Fitting a nanobody to a helical face of a NIPSNAP protein

How does a binder grip a surface where greasy and charged side chains sit side by side? That is the problem posed by this site on a NIPSNAP domain-containing protein from Actinomycetota. Proline, methionine and aromatic rings invite close packing, while the glutamates and arginine among them need water or a polar partner. Every structure and binding effect here comes from computation, with none measured.

The target sequence is: MYRHRIRQQILYGRFREYMEIAEEVIALRAKLGLAASTLWAPTFGTANEVVWEIDYPDLAAYERENETFYSHPAVMEQWRRLWQLVVQGSIQDELLMEAPHIA

The starting nanobody, our first working design, is: QVQLQESGGGLVQAGGSLRLSCAASGSISSITVLGWYRQAPGKQRELLASINSDGYTYYADSVKDRFTISRDNAKNTVYLQINSLKPEDTAVYYCNSGRMLSFSRLEEYWGQGTQVTVSS

Here is the predicted structure of the unmutated complex.
């Protein structure tokens, strides 16, 4: 299993606006039949940080879905709106592999 | 490096139609999204419609029932059919190409624009 994780810090006072667009992104992914995404906010930790997580069974699924998603005309507009609402330089983009189980 | 050249603008009476064309050249990839924007005097530039190489489209709600975007991959040309024109549609219409390079990076290019004027 692989997990795509994206961390970003939302500009002060812009959380509601960010979440409205984020809900549009989640809805579009569901409409396209793509892997479900989860958006996390801290109970404690870095204030104004949000974390997206999407799980994929293998790298091929990740690659196919990301090509489909990033080439969709609506996605470019959604992301253009989102990146104006985040602290530049705060975005961390990770692809994690499930660690082997150690007995 | 994408170069975009619009054509097809002009003066038209309300209720009329125009077909705008945008010839694209240069490094066009399968993930490049081509689209149409407009900007009226004193207004912000707004997205109208966009299309990718697979034919997936996006339309702004304000124009969804009157405008149609299409693409001819053989000619590297994107079209915007604009019908039932109203004086409020008067603006400079711009062709755009965009390619997302990463989660927060967008490579984009703009044409010079074509004027559409709708008389009442």
């Amino acid at each position: 299993m692989y997990r795509h994780r994206i961390r970003q810090q939302i500009l002060y006072g812009r959380f509601r606006e960010y979440m409205e667009i984020a809900e549009e992104v989640i809805a579009l992914r569901a409409k396209l039949g793509l892997a479900a995404s989860t958006l996390w906010a801290p109970t404690f930790g870095t204030a104004n940080e949000v974390v997206w997580e999407i799980d994929y069974p293998d790298l091929a699924a990740y690659e196919r879905e990301n090509e489909t998603f990033y080439s969709h005309p609506a996605v470019m507009e959604q992301w253009r709106r989102l990146w104006q609402l985040v602290v530049q330089g705060s975005i961390q983009d990770e692809l994690l592999m499930e660690a082997p189980h150690i007995a | 490096q994408v170069q975009l050249q619009e054509s097809g603008g002009g003066l038209v009476q309300a209720g009329g139609s125009l077909r705008l064309s945008c010839a694209a050249s240069g490094s066009i990839s399968s993930i490049t999204v081509l689209g149409w924007y407009r900007q009226a005097p004193g207004k912000q530039r707004e997205l109208l419609a966009s299309i990718n190489s697979d034919g997936y489209t996006y339309y702004a709600d304000s124009v969804k029932d009157r405008f149609t975007i299409s693409r001819d991959n053989a000619k590297n040309t994107v079209y915007l059919q604009i019908n039932s024109l109203k004086p409020e549609d008067t603006a400079v219409y711009y062709c755009n190409s965009g390619r997302m390079l990463s989660f927060s990076r967008l490579e984009e290019y703009w044409g010079q624009g074509t004027q559409v004027t709708v008389s009442s």

Residues are numbered sequentially along each chain, without an antibody scheme. The binder's CDR1 and CDR2 loops meet the target between Glu67 and Ala74, its framework touches Glu77 and Arg80, and its CDR3 reaches across Met76 and Trp79 to Ile91. All substitutions are in the binder.

What do Y58I and L106V together do to binding? It is predicted to weaken. In the working design, Tyr58 of CDR2 rests on the target's Pro73 and Ala74, and Leu106 of CDR3 on its Met76. Both replacements are smaller and branch near the backbone. The candidate has no reliable pose, so we cannot see which contact suffers.

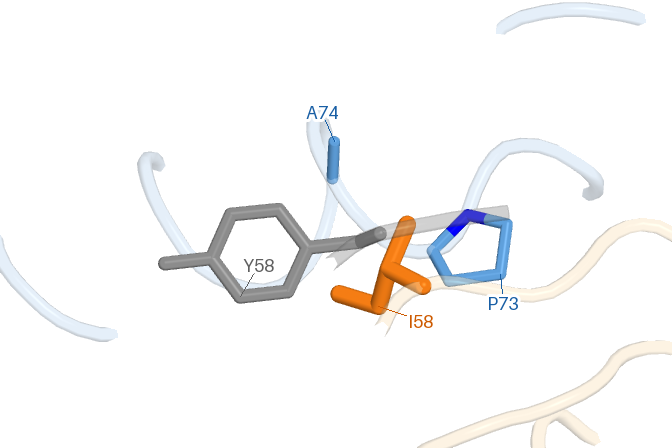
Y58I beside the target's Pro73 and Ala74, with the old side chain gray, the new one orange and target residues blue. Here and below, any dashes link polar atoms that lie close in one sampled model; a bond that most other predictions lack is treated as absent in the text.

Would Y58I with S102N count as affinity maturation? No, predicted affinity drops sharply. The binder's Ser102, in CDR3, has no steady hold on the target, and no trustworthy complex emerges. Both candidates so far alter the ring over the target's Pro73, but each has a second change, so isoleucine cannot be singled out.

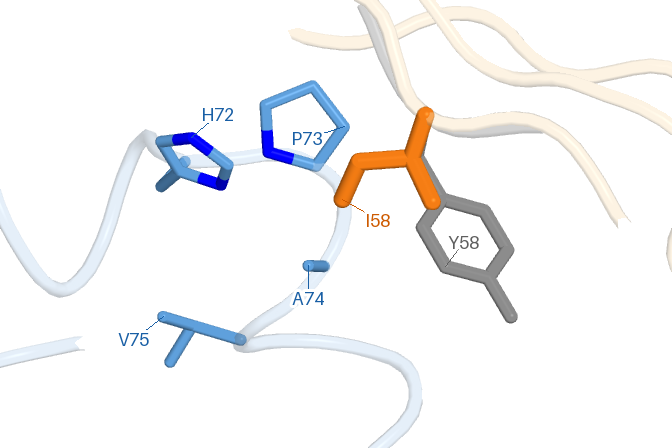
Y58I laid onto the working design's pose, near the target's His72, Pro73, Ala74 and Val75.

True or false: Y56P with S104Y strengthens binding. False; modelled binding is much weaker, and the pose becomes uncertain. The binder's Tyr56 in CDR2 lies against the target's Pro73, while its Ser104 in CDR3 only grazes Trp83 and Ile91. Proline may distort one loop, or tyrosine may crowd the other.

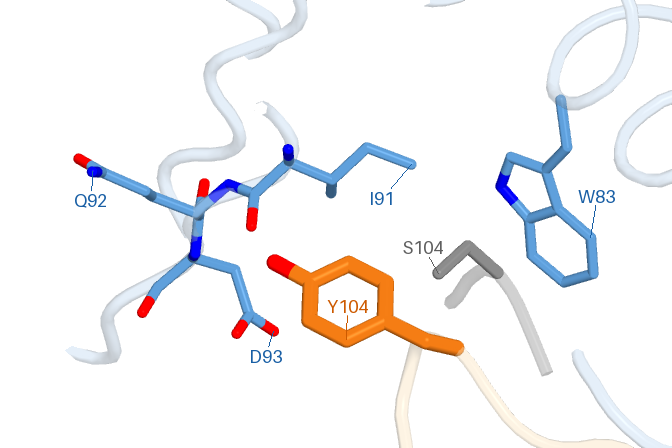
S104Y with the target's Trp83, Ile91, Gln92 and Asp93.

How does binding respond to I31V and L106R? It is predicted to become far weaker. Valine shortens the CDR1 side chain that touches the target's Glu67 and Ser71. Arginine puts a positive charge where leucine covers the target's Met76, close to its Arg80. That seems a poor match, though without a dependable pose it remains an inference.

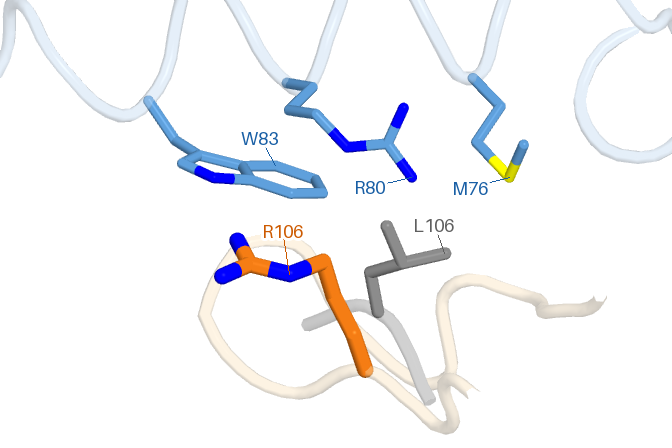
L106R placed on the working design's pose, by the target's Met76, Arg80 and Trp83.

Do I31S and V33T mature affinity? No, computed affinity declines. These CDR1 residues supply nonpolar packing, Ile31 against the target's Glu67 and Ser71, and Val33 against its Ser71 and Pro73. Hydroxyl groups are costly to bury without partners, which might explain the decline, but the new contacts cannot be placed reliably.

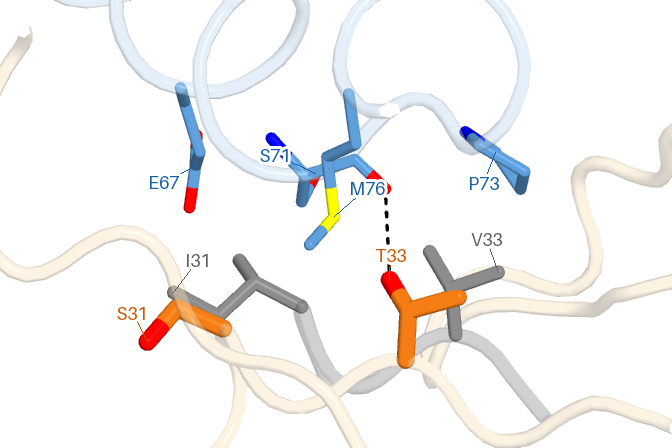
V33T and I31S with the target's Glu67, Ser71, Pro73 and Met76.

True or false: N96D with L106Y improves binding. False; the prediction is a large loss, with no settled pose. The binder's Asn96, at the base of CDR3, brushes the target's Met76 and Arg80. Aspartate could in principle pair with that arginine, but it may be too buried, or tyrosine may fit Met76 less well than leucine.

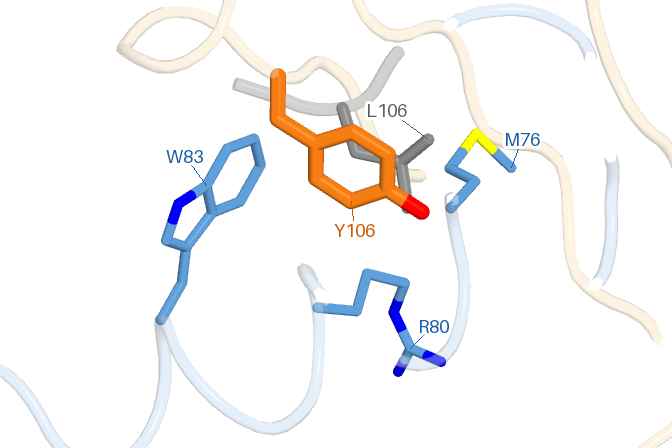
L106Y near the target's Met76, Arg80 and Trp83.

What follows from N96Y and G98W, both in CDR3? Predicted binding is about the same. Both original residues hardly reach the target. Now Tyr96 hydrogen-bonds to its Arg80 and Trp98 packs against its Met76, while the binder's Tyr58 picks up Glu77. However, the binder's Met100 loses the target's Val75 and Met76, so the gains may merely replace existing packing. Neither substitution is kept.

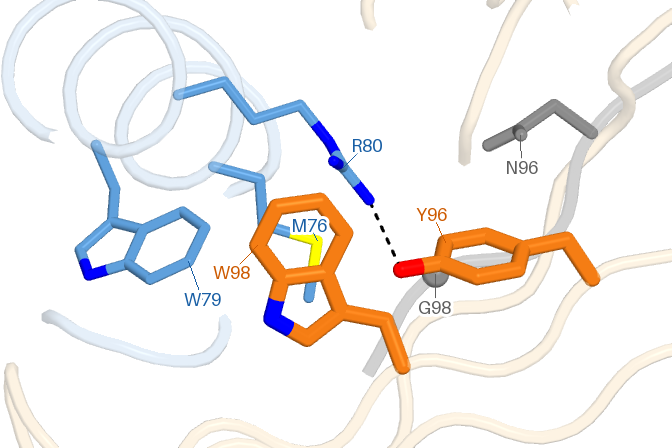
G98W and N96Y with the target's Met76, Trp79 and Arg80.

Would V33P with L106G be a maturing change? No, it severely erodes predicted affinity, leaving no credible pose. Proline constrains CDR1 where valine meets the target's Ser71 and Pro73, and glycine removes a side chain from its Met76. Every candidate that replaces the binder's Leu106 has fared worse, although always with another substitution present.

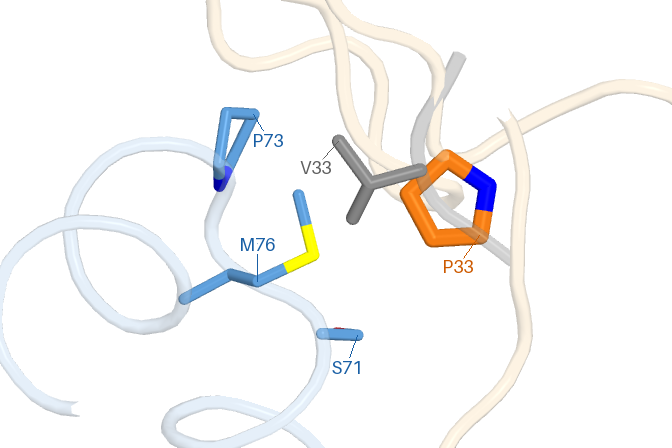
V33P overlaid on the working design's pose, beside the target's Ser71, Pro73 and Met76.

True or false: M100V with S104R tightens binding. False; computed binding falls steeply. The binder's long, flexible Met100 reaches from CDR3 to the target's Tyr70, Val75, Met76 and Trp79, a span valine probably cannot cover. Arginine also brings bulk and charge toward the target's Trp83 and Ile91. The pose is too uncertain to separate these explanations.

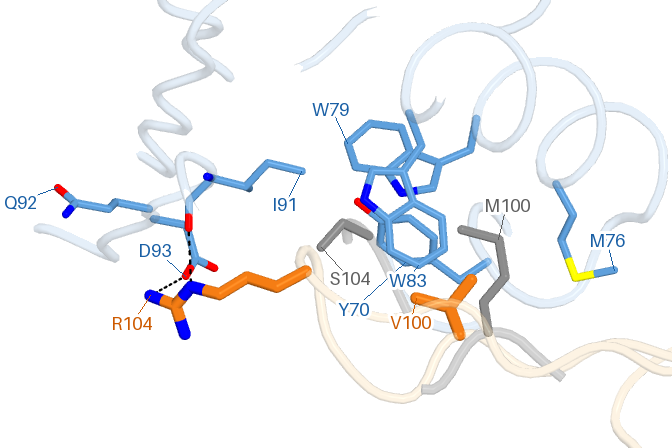
M100V and S104R among the target's Tyr70, Met76, Trp79, Trp83 and Ile91.

What consequence do F103Y and E108Q have in CDR3? Binding is expected to be much weaker, and no convincing complex forms. The binder's Phe103 nestles among the target's Ile6, Gln8, Trp79 and Ile91, a largely nonpolar setting that may not welcome a hydroxyl. Glutamine gives up the salt bridge from the binder's Glu108 to the target's Arg80. This pair alone cannot tell us which matters.

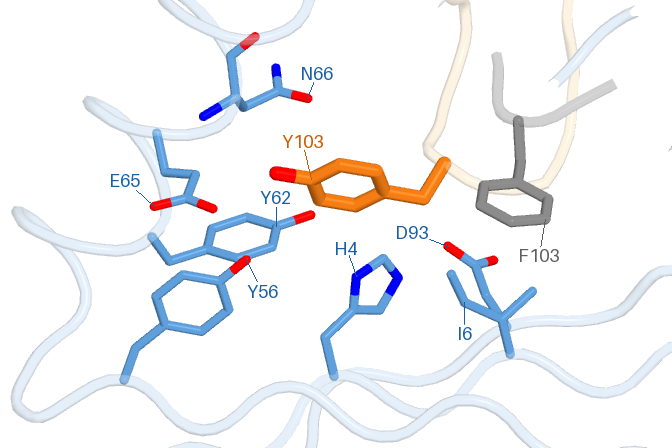
F103Y with target residues including His4, Ile6, Tyr62, Asn66 and Asp93.

Is G98P with R105Y affinity-maturing? No, modelled affinity is far lower, with the binder's placement in doubt. Its Gly98 only skims the target's Met76, and its Arg105 has no lasting contact, so lost contacts explain little. Proline might force CDR3 out of shape.

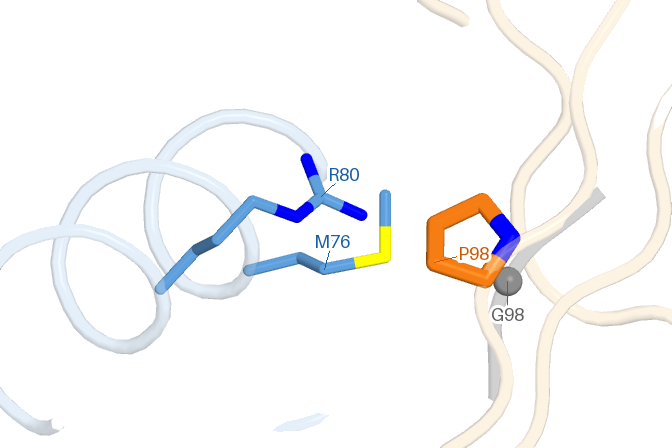
G98P set on the working design's pose, next to the target's Met76 and Arg80.

True or false: Y56R with G98T strengthens binding. False; predicted binding is essentially unchanged. The binder's Arg56 packs on the target's His72, where tyrosine packed on Pro73. Its Thr98 meets Met76 and Arg80, hydrogen-bonding to the latter, while its Phe103 gains His4 and its Ser104 gains Ile91. Yet the binder's Met100 leaves Val75 and its Leu106 leaves Met76. The exchange appears even, and the working design stays.

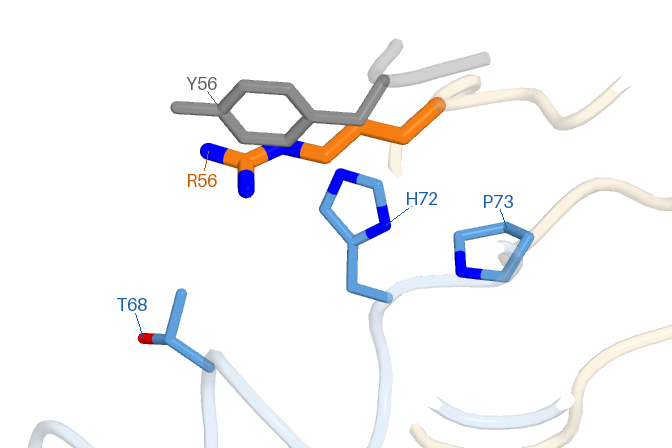
Y56R with the target's Thr68, His72 and Pro73.

How do S50P and F103M affect binding? The prediction hardly moves. In CDR2, Pro50 packs on the target's Pro73, which serine scarcely reached. The binder's Met103 keeps the target's Ile6, trades packing on Gln8, Trp79 and Ile91 for Tyr70, and makes backbone hydrogen bonds with Tyr70 and Trp79. The binder's Ser30 also hydrogen-bonds to Glu67, and its Ser104 packs on Ile91. A flexible nonpolar chain seems tolerable at 103 in this pairing, but neither change is adopted.

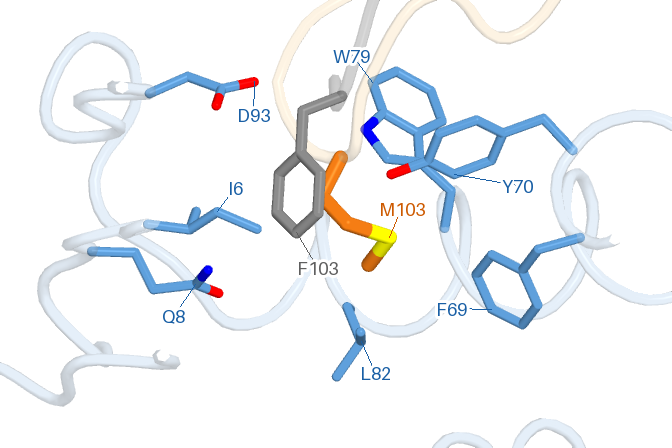
F103M among the target's Ile6, Gln8, Phe69, Tyr70, Trp79 and Leu82.

Would N52Q with Y58S mature affinity? No, predicted affinity falls a long way, and the pose is unresolved. The binder's Asn52 in CDR2 hydrogen-bonds to the backbone of the target's Ser71 and packs on Pro73. Glutamine's extra carbon may spoil that geometry, while serine at 58 offers little to cover the target's Pro73 and Ala74.

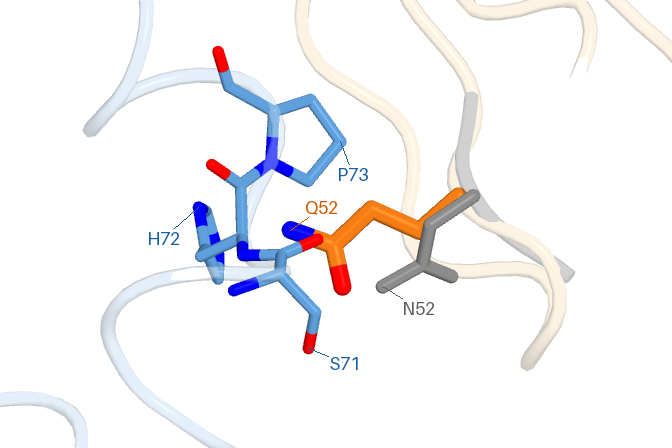
N52Q superposed on the working design's pose, by the target's Ser71, His72 and Pro73.

True or false: Y58I with G98F strengthens binding. True, predicted binding improves. The binder's Ile58 keeps the target's Pro73 but lets go of Ala74, and its Tyr56 adds His72. Its Phe98 covers both Met76 and Trp79 where glycine offered almost nothing, although its Met100 loses Val75 and Met76, and its Leu106 loses Met76. Since Y58I also appears in two weaker candidates, the new ring is the likelier source of the gain, though it is not tested alone. Both substitutions enter the working design.

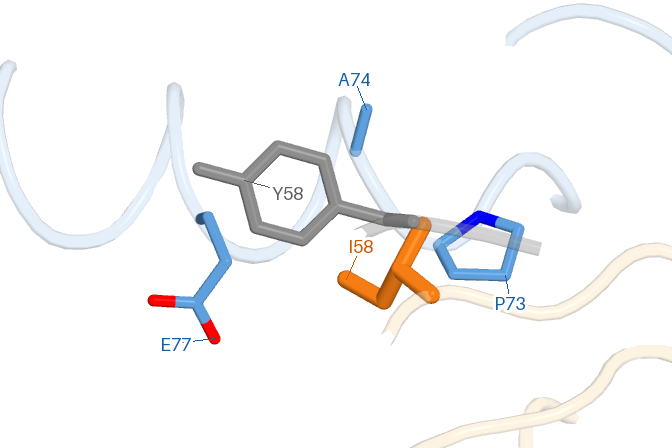
Y58I with the target's Pro73, Ala74 and Glu77.

What do F98Y and E108Q do to this new working design? Binding is predicted to become much stronger. The binder's Tyr98 holds the target's Met76 but not Trp79, and its Met100 and Leu106 both regain Met76, while its Val33 loses Pro73. Gln108 only grazes the target's Met76 and Arg80, so the salt bridge is dispensable here. Tyrosine may let its neighbours share the methionine, but the credit belongs to the pair, and both are carried forward.

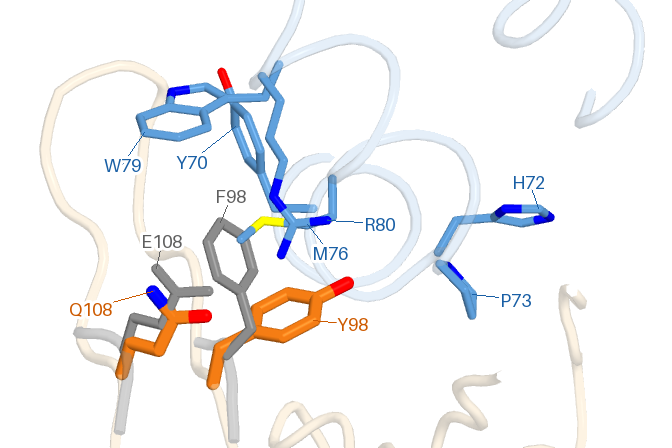
F98Y and E108Q with the target's Tyr70, Pro73, Met76, Trp79 and Arg80.

Are Y56P and L101N together a maturing change? No, computed affinity drops heavily, and no firm pose remains. Proline removes the CDR2 ring that now lies on the target's His72 and Pro73, while asparagine replaces a CDR3 leucine that lightly touches its Asn66 and Tyr70. Both candidates with Y56P fare badly, whereas the one with arginine there holds level, suggesting a need for reach or an undistorted backbone.

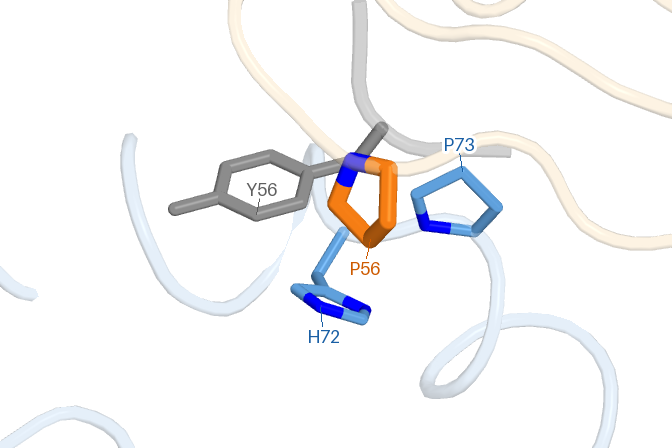
Y56P laid onto the working design's pose, beside the target's His72 and Pro73.

The best design overall therefore carries Y58I, G98Y and E108Q. It has a confidently modelled interface and is predicted to bind far better than the start.

Its sequence is: QVQLQESGGGLVQAGGSLRLSCAASGSISSITVLGWYRQAPGKQRELLASINSDGYTIYADSVKDRFTISRDNAKNTVYLQINSLKPEDTAVYYCNSYRMLSFSRLEQYWGQGTQVTVSS

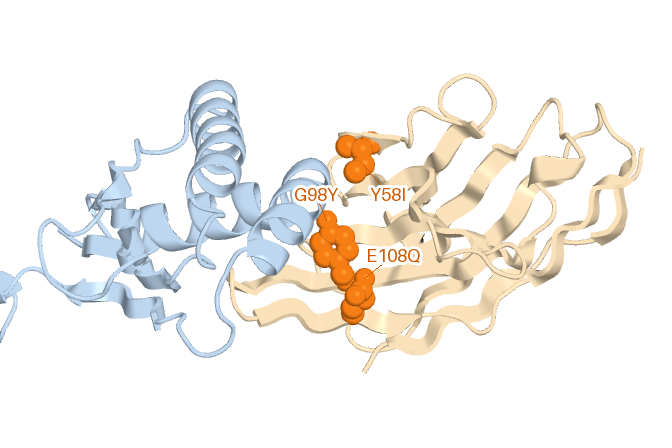
The whole final complex, with the target pale blue, the binder pale orange and the side chains that differ from the start as orange spheres.

So what does this target want? The predictions favor nonpolar cover for its Met76 and Trp79, with the binder's Met100 and Leu106 touching both and Tyr98 joining them on Met76. They favor a hydrophobic side chain at binder position 103, where phenylalanine finally meets the target's Gln8, Trp79, Leu82, Trp83, Val86 and Ile91, with a small Ser104 alongside.

Around the target's Ser71 and Pro73, the favored binder keeps nonpolar Ile31 and Val33, the short hydrogen-bonding Asn52, a long side chain at 56 and isoleucine at 58. In the framework, Leu47 packs on the target's Glu77 and Tyr37 hydrogen-bonds to its Arg80, while neutral glutamine serves at 108 alongside Tyr98.

The predictions discourage replacing the binder's Leu106, shortening its Met100, making its CDR1 contacts polar, enlarging its Ser104, or putting proline at 33, 56 or 98. Because every substitution is tried in a pair, these are cautions about likely causes. Above all, judge a new contact together with the ones it displaces.